Designing a minibinder for a Micromonas pusilla virus 12T protein

An arginine stands out among the acidic and nonpolar residues of this site on the phage tail assembly chaperone-like domain-containing protein of Micromonas pusilla virus 12T.

Target sequence: MDGVTHELTLEEIAAQKVIEDRKSDARKKLRSERDTLINATDKYAFMDYPINQETRKKWNYYRQHLRDLPAMSSPDLDADGNLTGVEWPTPPQ

Starting binder, 63 residues: MSFAEAIALLVLAIRFPIRLEESEERKKNGEDPELNERRIKLYRQALSIALQDLIEYVRRQAQ

This is the structural model for those sequences.
Amino acid sequence: MDGVTHELTLEEIAAQKVIEDRKSDARKKLRSERDTLINATDKYAFMDYPINQETRKKWNYYRQHLRDLPAMSSPDLDADGNLTGVEWPTPPQ
Amino acid sequence: MSFAEAIALLVLAIRFPIRLEESEERKKNGEDPELNERRIKLYRQALSIALQDLIEYVRRQAQ
């Protein structure tokens, strides 16, 4: 049997790069959207915002889940450019 | 995406269907079925992405 399984053709390499570049773009989009959500909740984390300690713990847990998302996810983009492969946590309330 | 990158992607969008058809024919004929199934999946996905990116590029140029 010849060596087709031994090496990738230049076109196979190009096809793989197209796919991997989309996954790279998806990971960038995940970090951007994650950062937006974290920033929107900064008030709950470090000011004398008038919430009880139990509620503050729920927000801290939510924010930690958001920080962990890039390591927990295999993001990609669908045909409409929307993130897939990400399980977004639900904010407290 | 730059104009040069769009031209390169257009070339791939022309070539990927050719390679996809070749891989489908070889799989149909029983040639290296695992390899050709992998190639079919690869070229279908890459072609879909290439066309999507080209359409978006053209839409942005029309703005």
């Amino acid at each position: 049997m010849d060596g087709v399984t031994h090496e990738l053709t230049l076109e196979e390499i190009a096809a793989q790069k197209v796919i991997e570049d989309r996954k790279s773009d998806a990971r960038k989009k995940l970090r951007s959207e994650r950062d937006t959500l974290i920033n929107a909740t900064d008030k709950y984390a470090f000011m004398d915002y008038p919430i009880n300690q139990e509620t503050r713990k729920k927000w801290n847990y939510y924010r930690q889940h958001l920080r962990d998302l890039p390591a927990m996810s295999s993001p990609d983009l669908d045909a409409d450019g929307n993130l897939t492969g990400v399980e977004w946590p639900t904010p407290p309330q | 995406m730059s104009f040069a990158e769009a031209i390169a992607l257009l070339v791939l969008a022309i070539r990927f269907p050719i390679r996809l058809e070749e891989s489908e024919e070889r799989k149909k004929n029983g040639e290296d079925p695992e390899l050709n199934e992998r190639r079919i999946k690869l070229y279908r996905q890459a072609l879909s992405i290439a066309l999507q990116d080209l359409i978006e590029y053209v839409r942005r140029q029309a703005q």

That arginine, R22, shares a target helix with acidic E11 and E12 and a nonpolar patch of A14, A15, V18 and I19. A target turn around A79 lies nearby. Two binder helices face this surface, the first including positions 9 to 19 and the second 35 to 59. All structures and outcomes here are computed predictions, not measurements. Each variant is compared with the working design, the best so far.

What do L35→F, A46→E and I49→E do to binding? Prediction: It becomes much weaker. Binder L35 has no steady contact, but A46 and I49 cover target V18 and I19. No reliable pose emerges, plausibly because burying carboxylates against nonpolar side chains is costly.

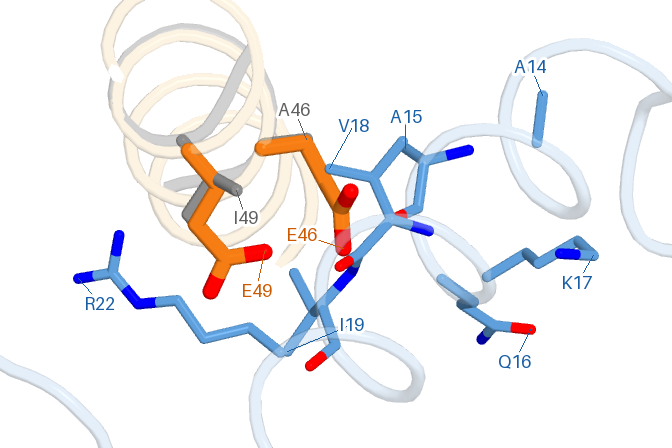
A46→E and I49→E overlaid on the earlier pose near target V18, I19 and R22, with old side chains gray, new ones orange and target residues blue. Each close-up shows one of several predicted models, with close polar atoms joined by dashes; the text follows the consensus of the predictions, so the two can differ.

Is there any benefit from F16→N, Q45→V and I49→Q? Prediction: None; they are a major liability. Binder F16, Q45 and I49 together cover target A15, V18 and I19. The placement becomes uncertain, perhaps because two large hydrophobic groups give way to amides.

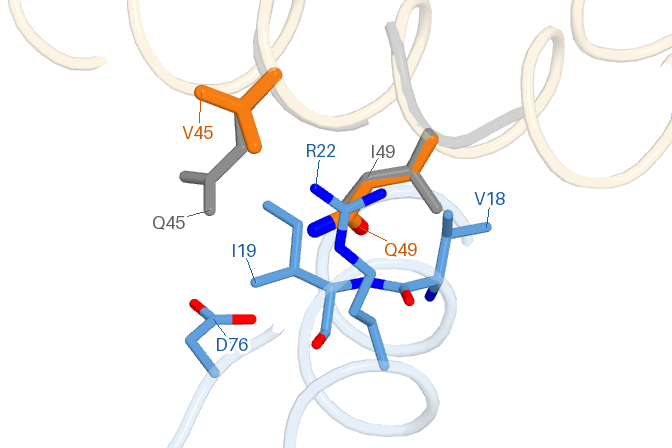
I49→Q and Q45→V overlaid on the earlier pose near target V18, I19 and R22.

Would F16→A, L42→I and Q45→M help or hurt? Prediction: Hurt. Binder I42 and M45 both touch target I19, but alanine loses the ring's contacts with target A15 and V18. That loss may outweigh the contacts gained elsewhere.

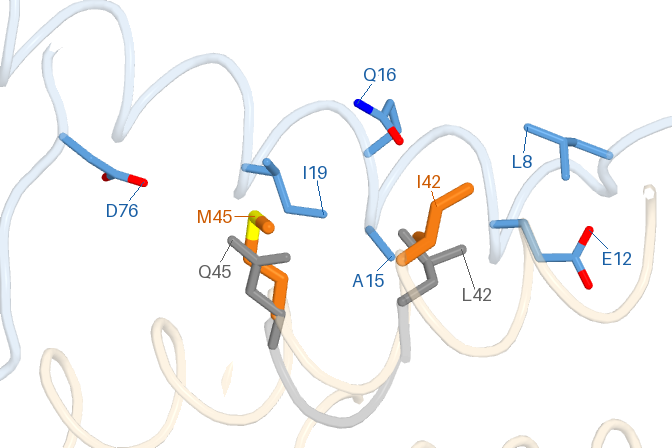
L42→I and Q45→M with target L8, A15, Q16 and I19.

Would you keep or drop R19→K, Q45→T and D53→E? Prediction: Either way; binding hardly shifts. Binder K19 touches target E11 without arginine's salt bridge, T45 still meets target I19, and E53 approaches the like charge of target D25. The working design stays unchanged.

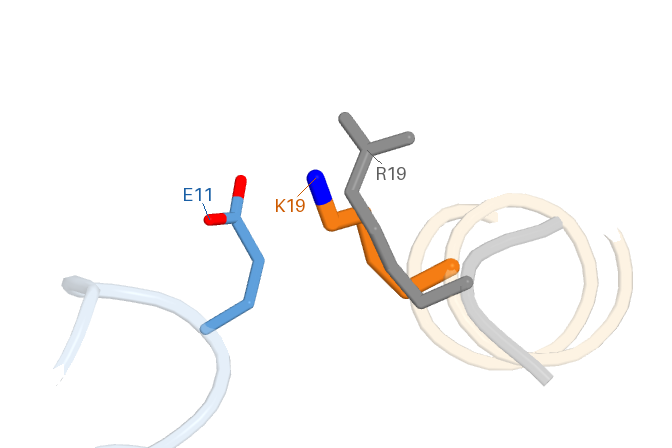
R19→K with target E11.

Would the L35→Y, A50→Y and Q52→H variant bind more weakly or more strongly? Prediction: Far more weakly, most likely. Binder L35 has no steady partner, A50 grazes target V18, and Q52 hydrogen-bonds to target R22. Crowding at 50 or losing that bond could explain why no convincing complex forms.

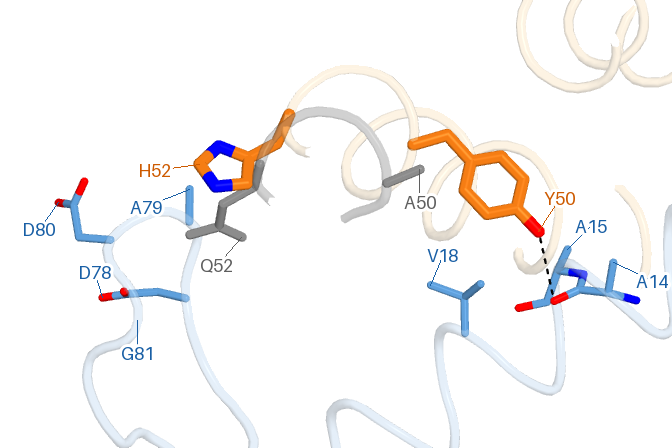
Q52→H and A50→Y with target V18 and A79.

How does the R19→K, D53→E and E56→R variant fare? Prediction: Better, and it becomes the working design. Binder K19 again loses the bridge to target E11, but two previously unengaged positions make contact. E53 forms a salt bridge with target R22, and R56 rests against target D80 and G81 despite nearing R22's positive charge. The earlier neutral variant shared K19 and E53, so the difference may lie in adding R56 or retaining Q45.

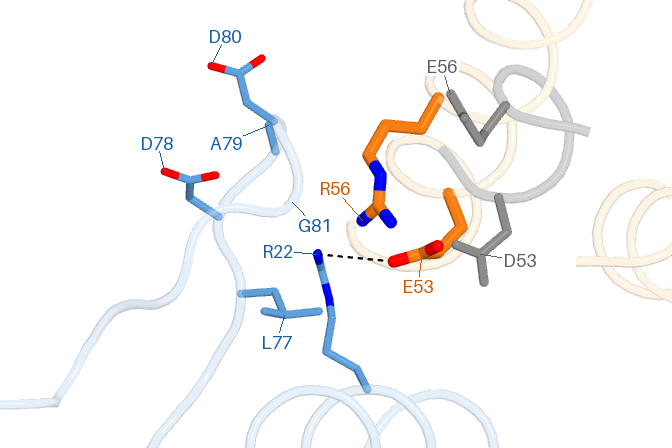
E56→R and D53→E with target R22, D80 and G81.

What follows from E31→I, I49→T and Q52→E? Prediction: Binding becomes stronger, and all three carry forward. Binder E52 turns a hydrogen bond with target R22 into a salt bridge, a plausible but unisolated source of the gain. T49 keeps target V18 and R22 but releases I19, while binder loop position 31 still has no steady contact. Binder L9 now reaches target V18, and E53 lies against target R22, near D25.

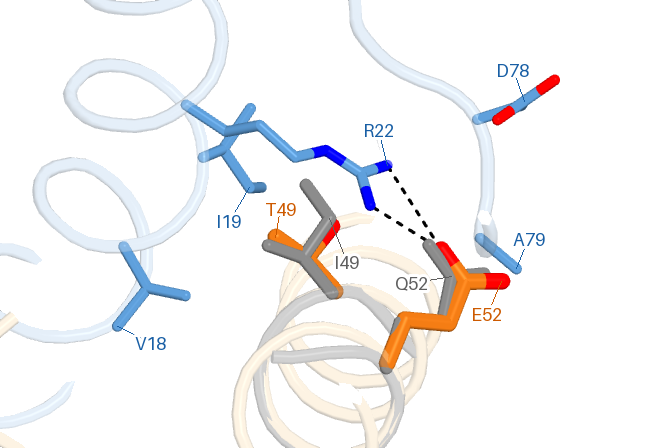
I49→T and Q52→E with target V18, I19, R22 and A79.

Does binding gain from D32→N, Y43→R and R56→Q? Prediction: No, it suffers greatly, with no dependable pose. Binder loop residue D32 only brushes target G3, so the likelier losses are Y43's packing against target E11 and A15 and R56's hydrogen bond to the target's D78 backbone.

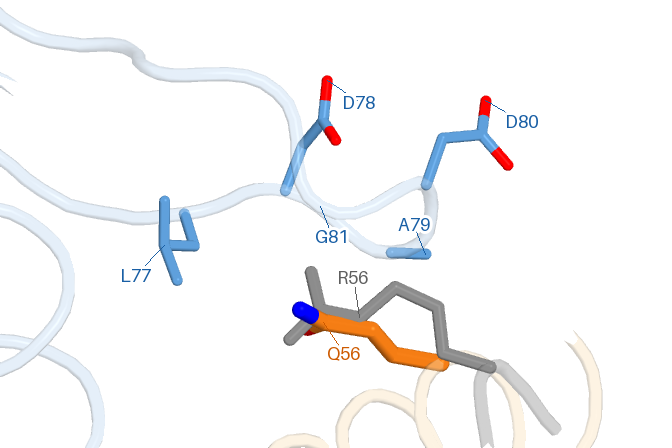
R56→Q with target D78, D80 and G81.

Would L12→H, Y43→D and E53→Q help or hurt the interaction? Prediction: Hurt, badly. These binder positions normally meet target A14, E11 and R22, respectively, and the variant finds no clear placement. Aspartate at 43 may both remove ring packing and repel target E11.

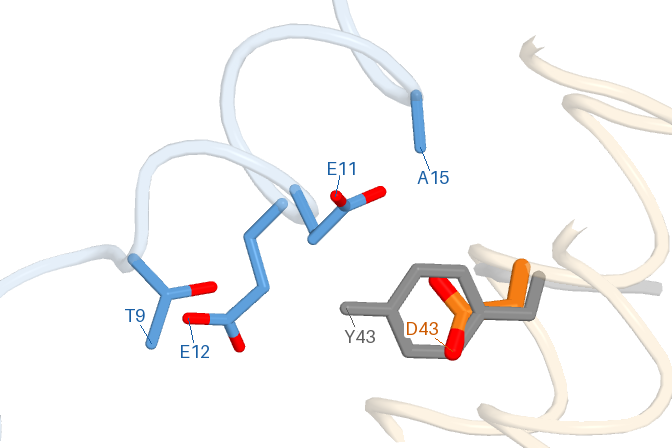
Y43→D overlaid on the earlier pose near target E11, E12 and A15.

Should L9→I, L12→V and L42→Y be kept or dropped? Prediction: Dropped; binding suffers severely. Binder L9 and L12 touch target V18 and A14, while L42 fits among target E12, A15 and Q16. The pose becomes uncertain although the replacements are largely hydrophobic, suggesting that shape matters too.

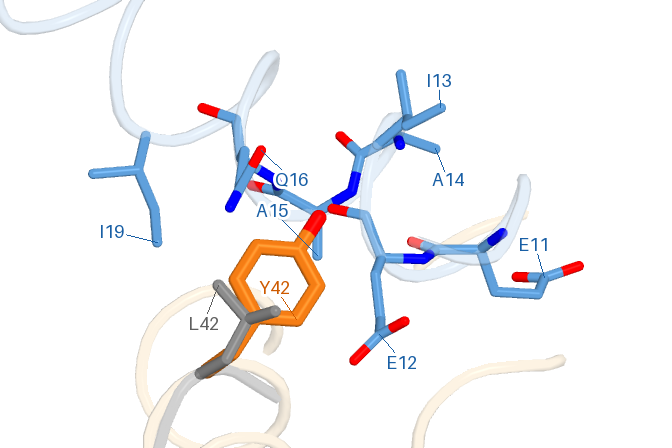
L42→Y overlaid on the earlier pose near target E12, A15 and Q16.

Is binding weaker or stronger with L12→V, R39→A and E53→K? Prediction: Much weaker, most likely, with no trustworthy pose. Valine shortens the side chain facing target A14, alanine cannot keep the salt bridge to target E12, and lysine brings positive charge toward target R22. Any of these could contribute.

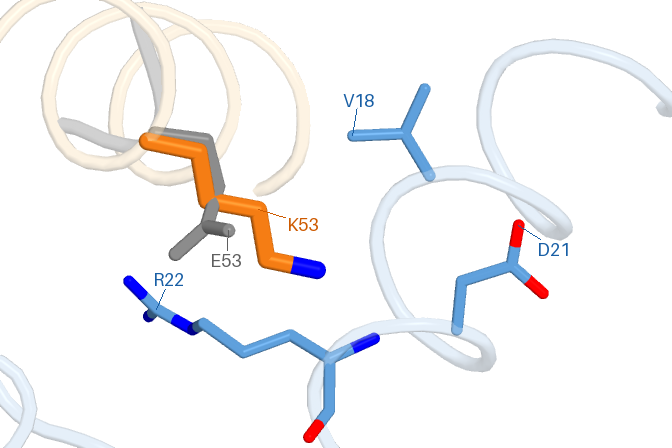
E53→K overlaid on the earlier pose near target D21 and R22.

How does the L42→D, E52→D and R59→M variant compare? Prediction: It fares far worse, and its placement is unresolved. Binder R59 only skims target D80. More plausibly, D42 swaps packing for repulsion at target E12, or the shorter D52 struggles to reach target R22.

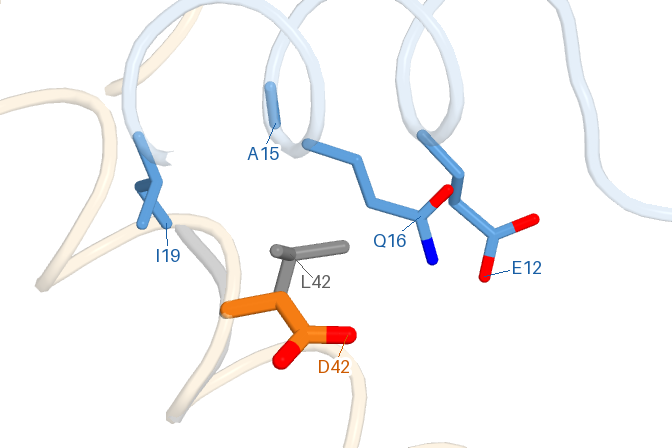
L42→D overlaid on the earlier pose near target E12, A15 and Q16.

What consequence do R15→K, K19→L and Y43→W have for binding? Prediction: Essentially none, so they are not adopted. Binder K15 loses the salt bridge to target E11, L19 maintains contact there, and W43 adds target E12 to tyrosine's contacts. The larger ring may offset the lost bridge, or the bridge may matter little.

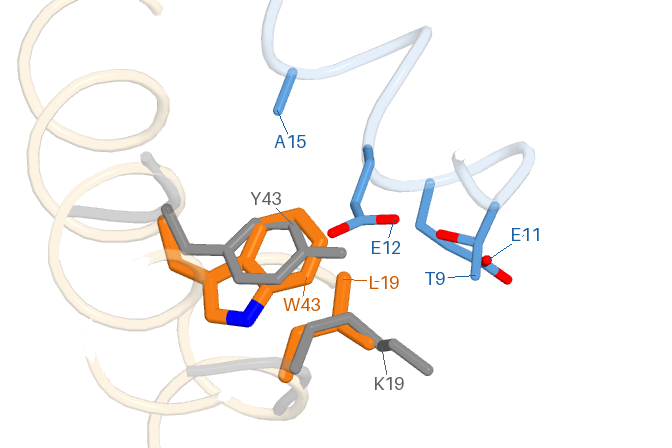
Y43→W and K19→L with target E11, E12 and A15.

Any binding benefit from R39→L, L42→H and R59→Q? Prediction: None; the cost is large. Binder positions 39 and 42 leave target E12 for a different surface around target L37 and T41, and 59 loses its faint touch on target D80. The relocation probably reflects lost support at the original site.

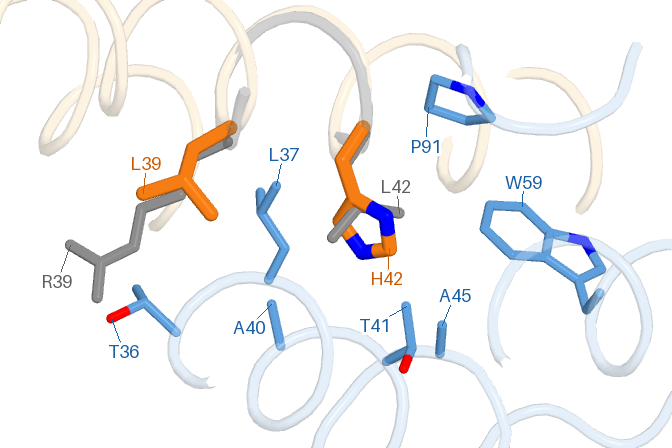
L42→H and R39→L near target L37, T41 and W59, with the old binder overlaid on the new pose.

Do L12→M, K19→E and E52→I help or hurt? Prediction: They hurt greatly. The pose shifts, moving binder position 12 from target A14 to V18. I52 keeps target A79 but loses the R22 salt bridge, and E19 faces the like charge of target E11. Poorer charge matching at both ends is a likely cause.

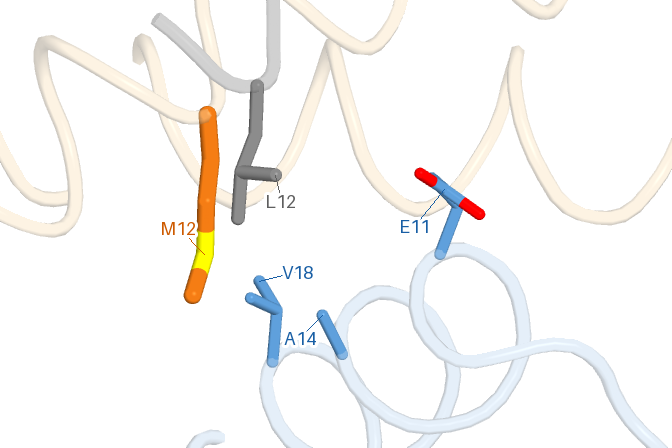
L12→M with target E11, A14 and V18.

Would you keep or drop R15→N, L35→S and A46→V? Prediction: Drop them; binding falls sharply and no pose is convincing. In the working design, R15 pairs with target E11, L35 now touches target H6, and A46 sits against target A15 and I19. Valine may crowd that spot while the other replacements shed contacts.

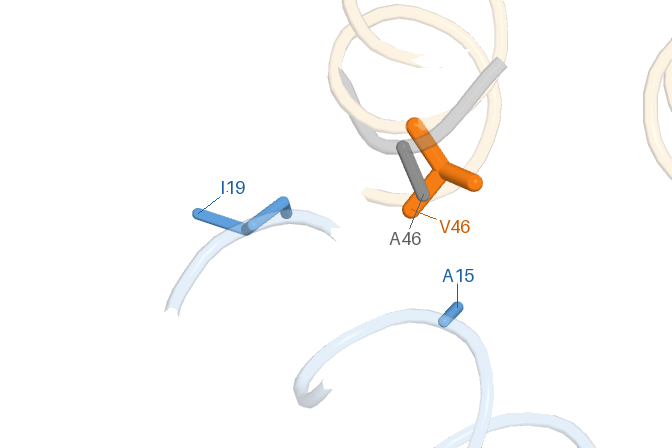
A46→V with target A15 and I19.

Would R15→M, A50→S and R59→N weaken or strengthen binding? Prediction: Probably neither, and the working design stands. Binder M15 trades the salt bridge with target E11 for packing, S50 still grazes target V18, and N59 gives up a marginal contact with target D80. The bridge from 15 again looks dispensable.

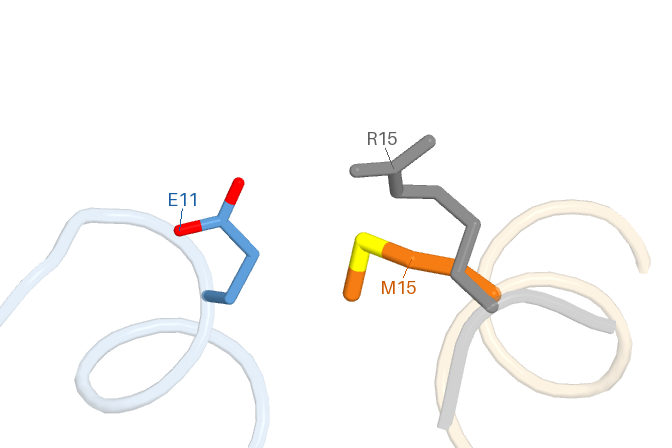
R15→M with target E11.

The best design overall carries R19→K, E31→I, I49→T, Q52→E, D53→E and E56→R. It has a confidently modelled interface and is predicted to bind far better than the start.

Final sequence: MSFAEAIALLVLAIRFPIKLEESEERKKNGIDPELNERRIKLYRQALSTALEELIRYVRRQAQ

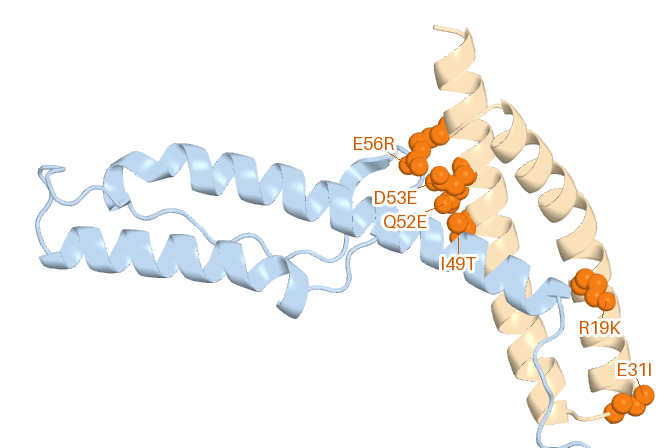
The final complex, with the target pale blue, the binder pale orange and side chains that differ from the start as orange spheres.

Because replacements come in groups, preferences at single positions are inferences. Over the target's nonpolar patch, the predictions favor a closely fitted binder core: leucines at 9, 12 and 42, aromatic rings at 16 and 43, small residues at 46 and 50, and threonine or isoleucine at 49. Around it they favor binder R39 against target E12, glutamates at 52 and 53 beside target R22, and R56 reaching the target's turn. Binder positions 15 and 19 appear to tolerate nonpolar side chains. The predictions argue against acids at binder positions 19, 42, 43, 46 and 49, stripping the ring from 16, and adding bulk at 42, 46 or 50.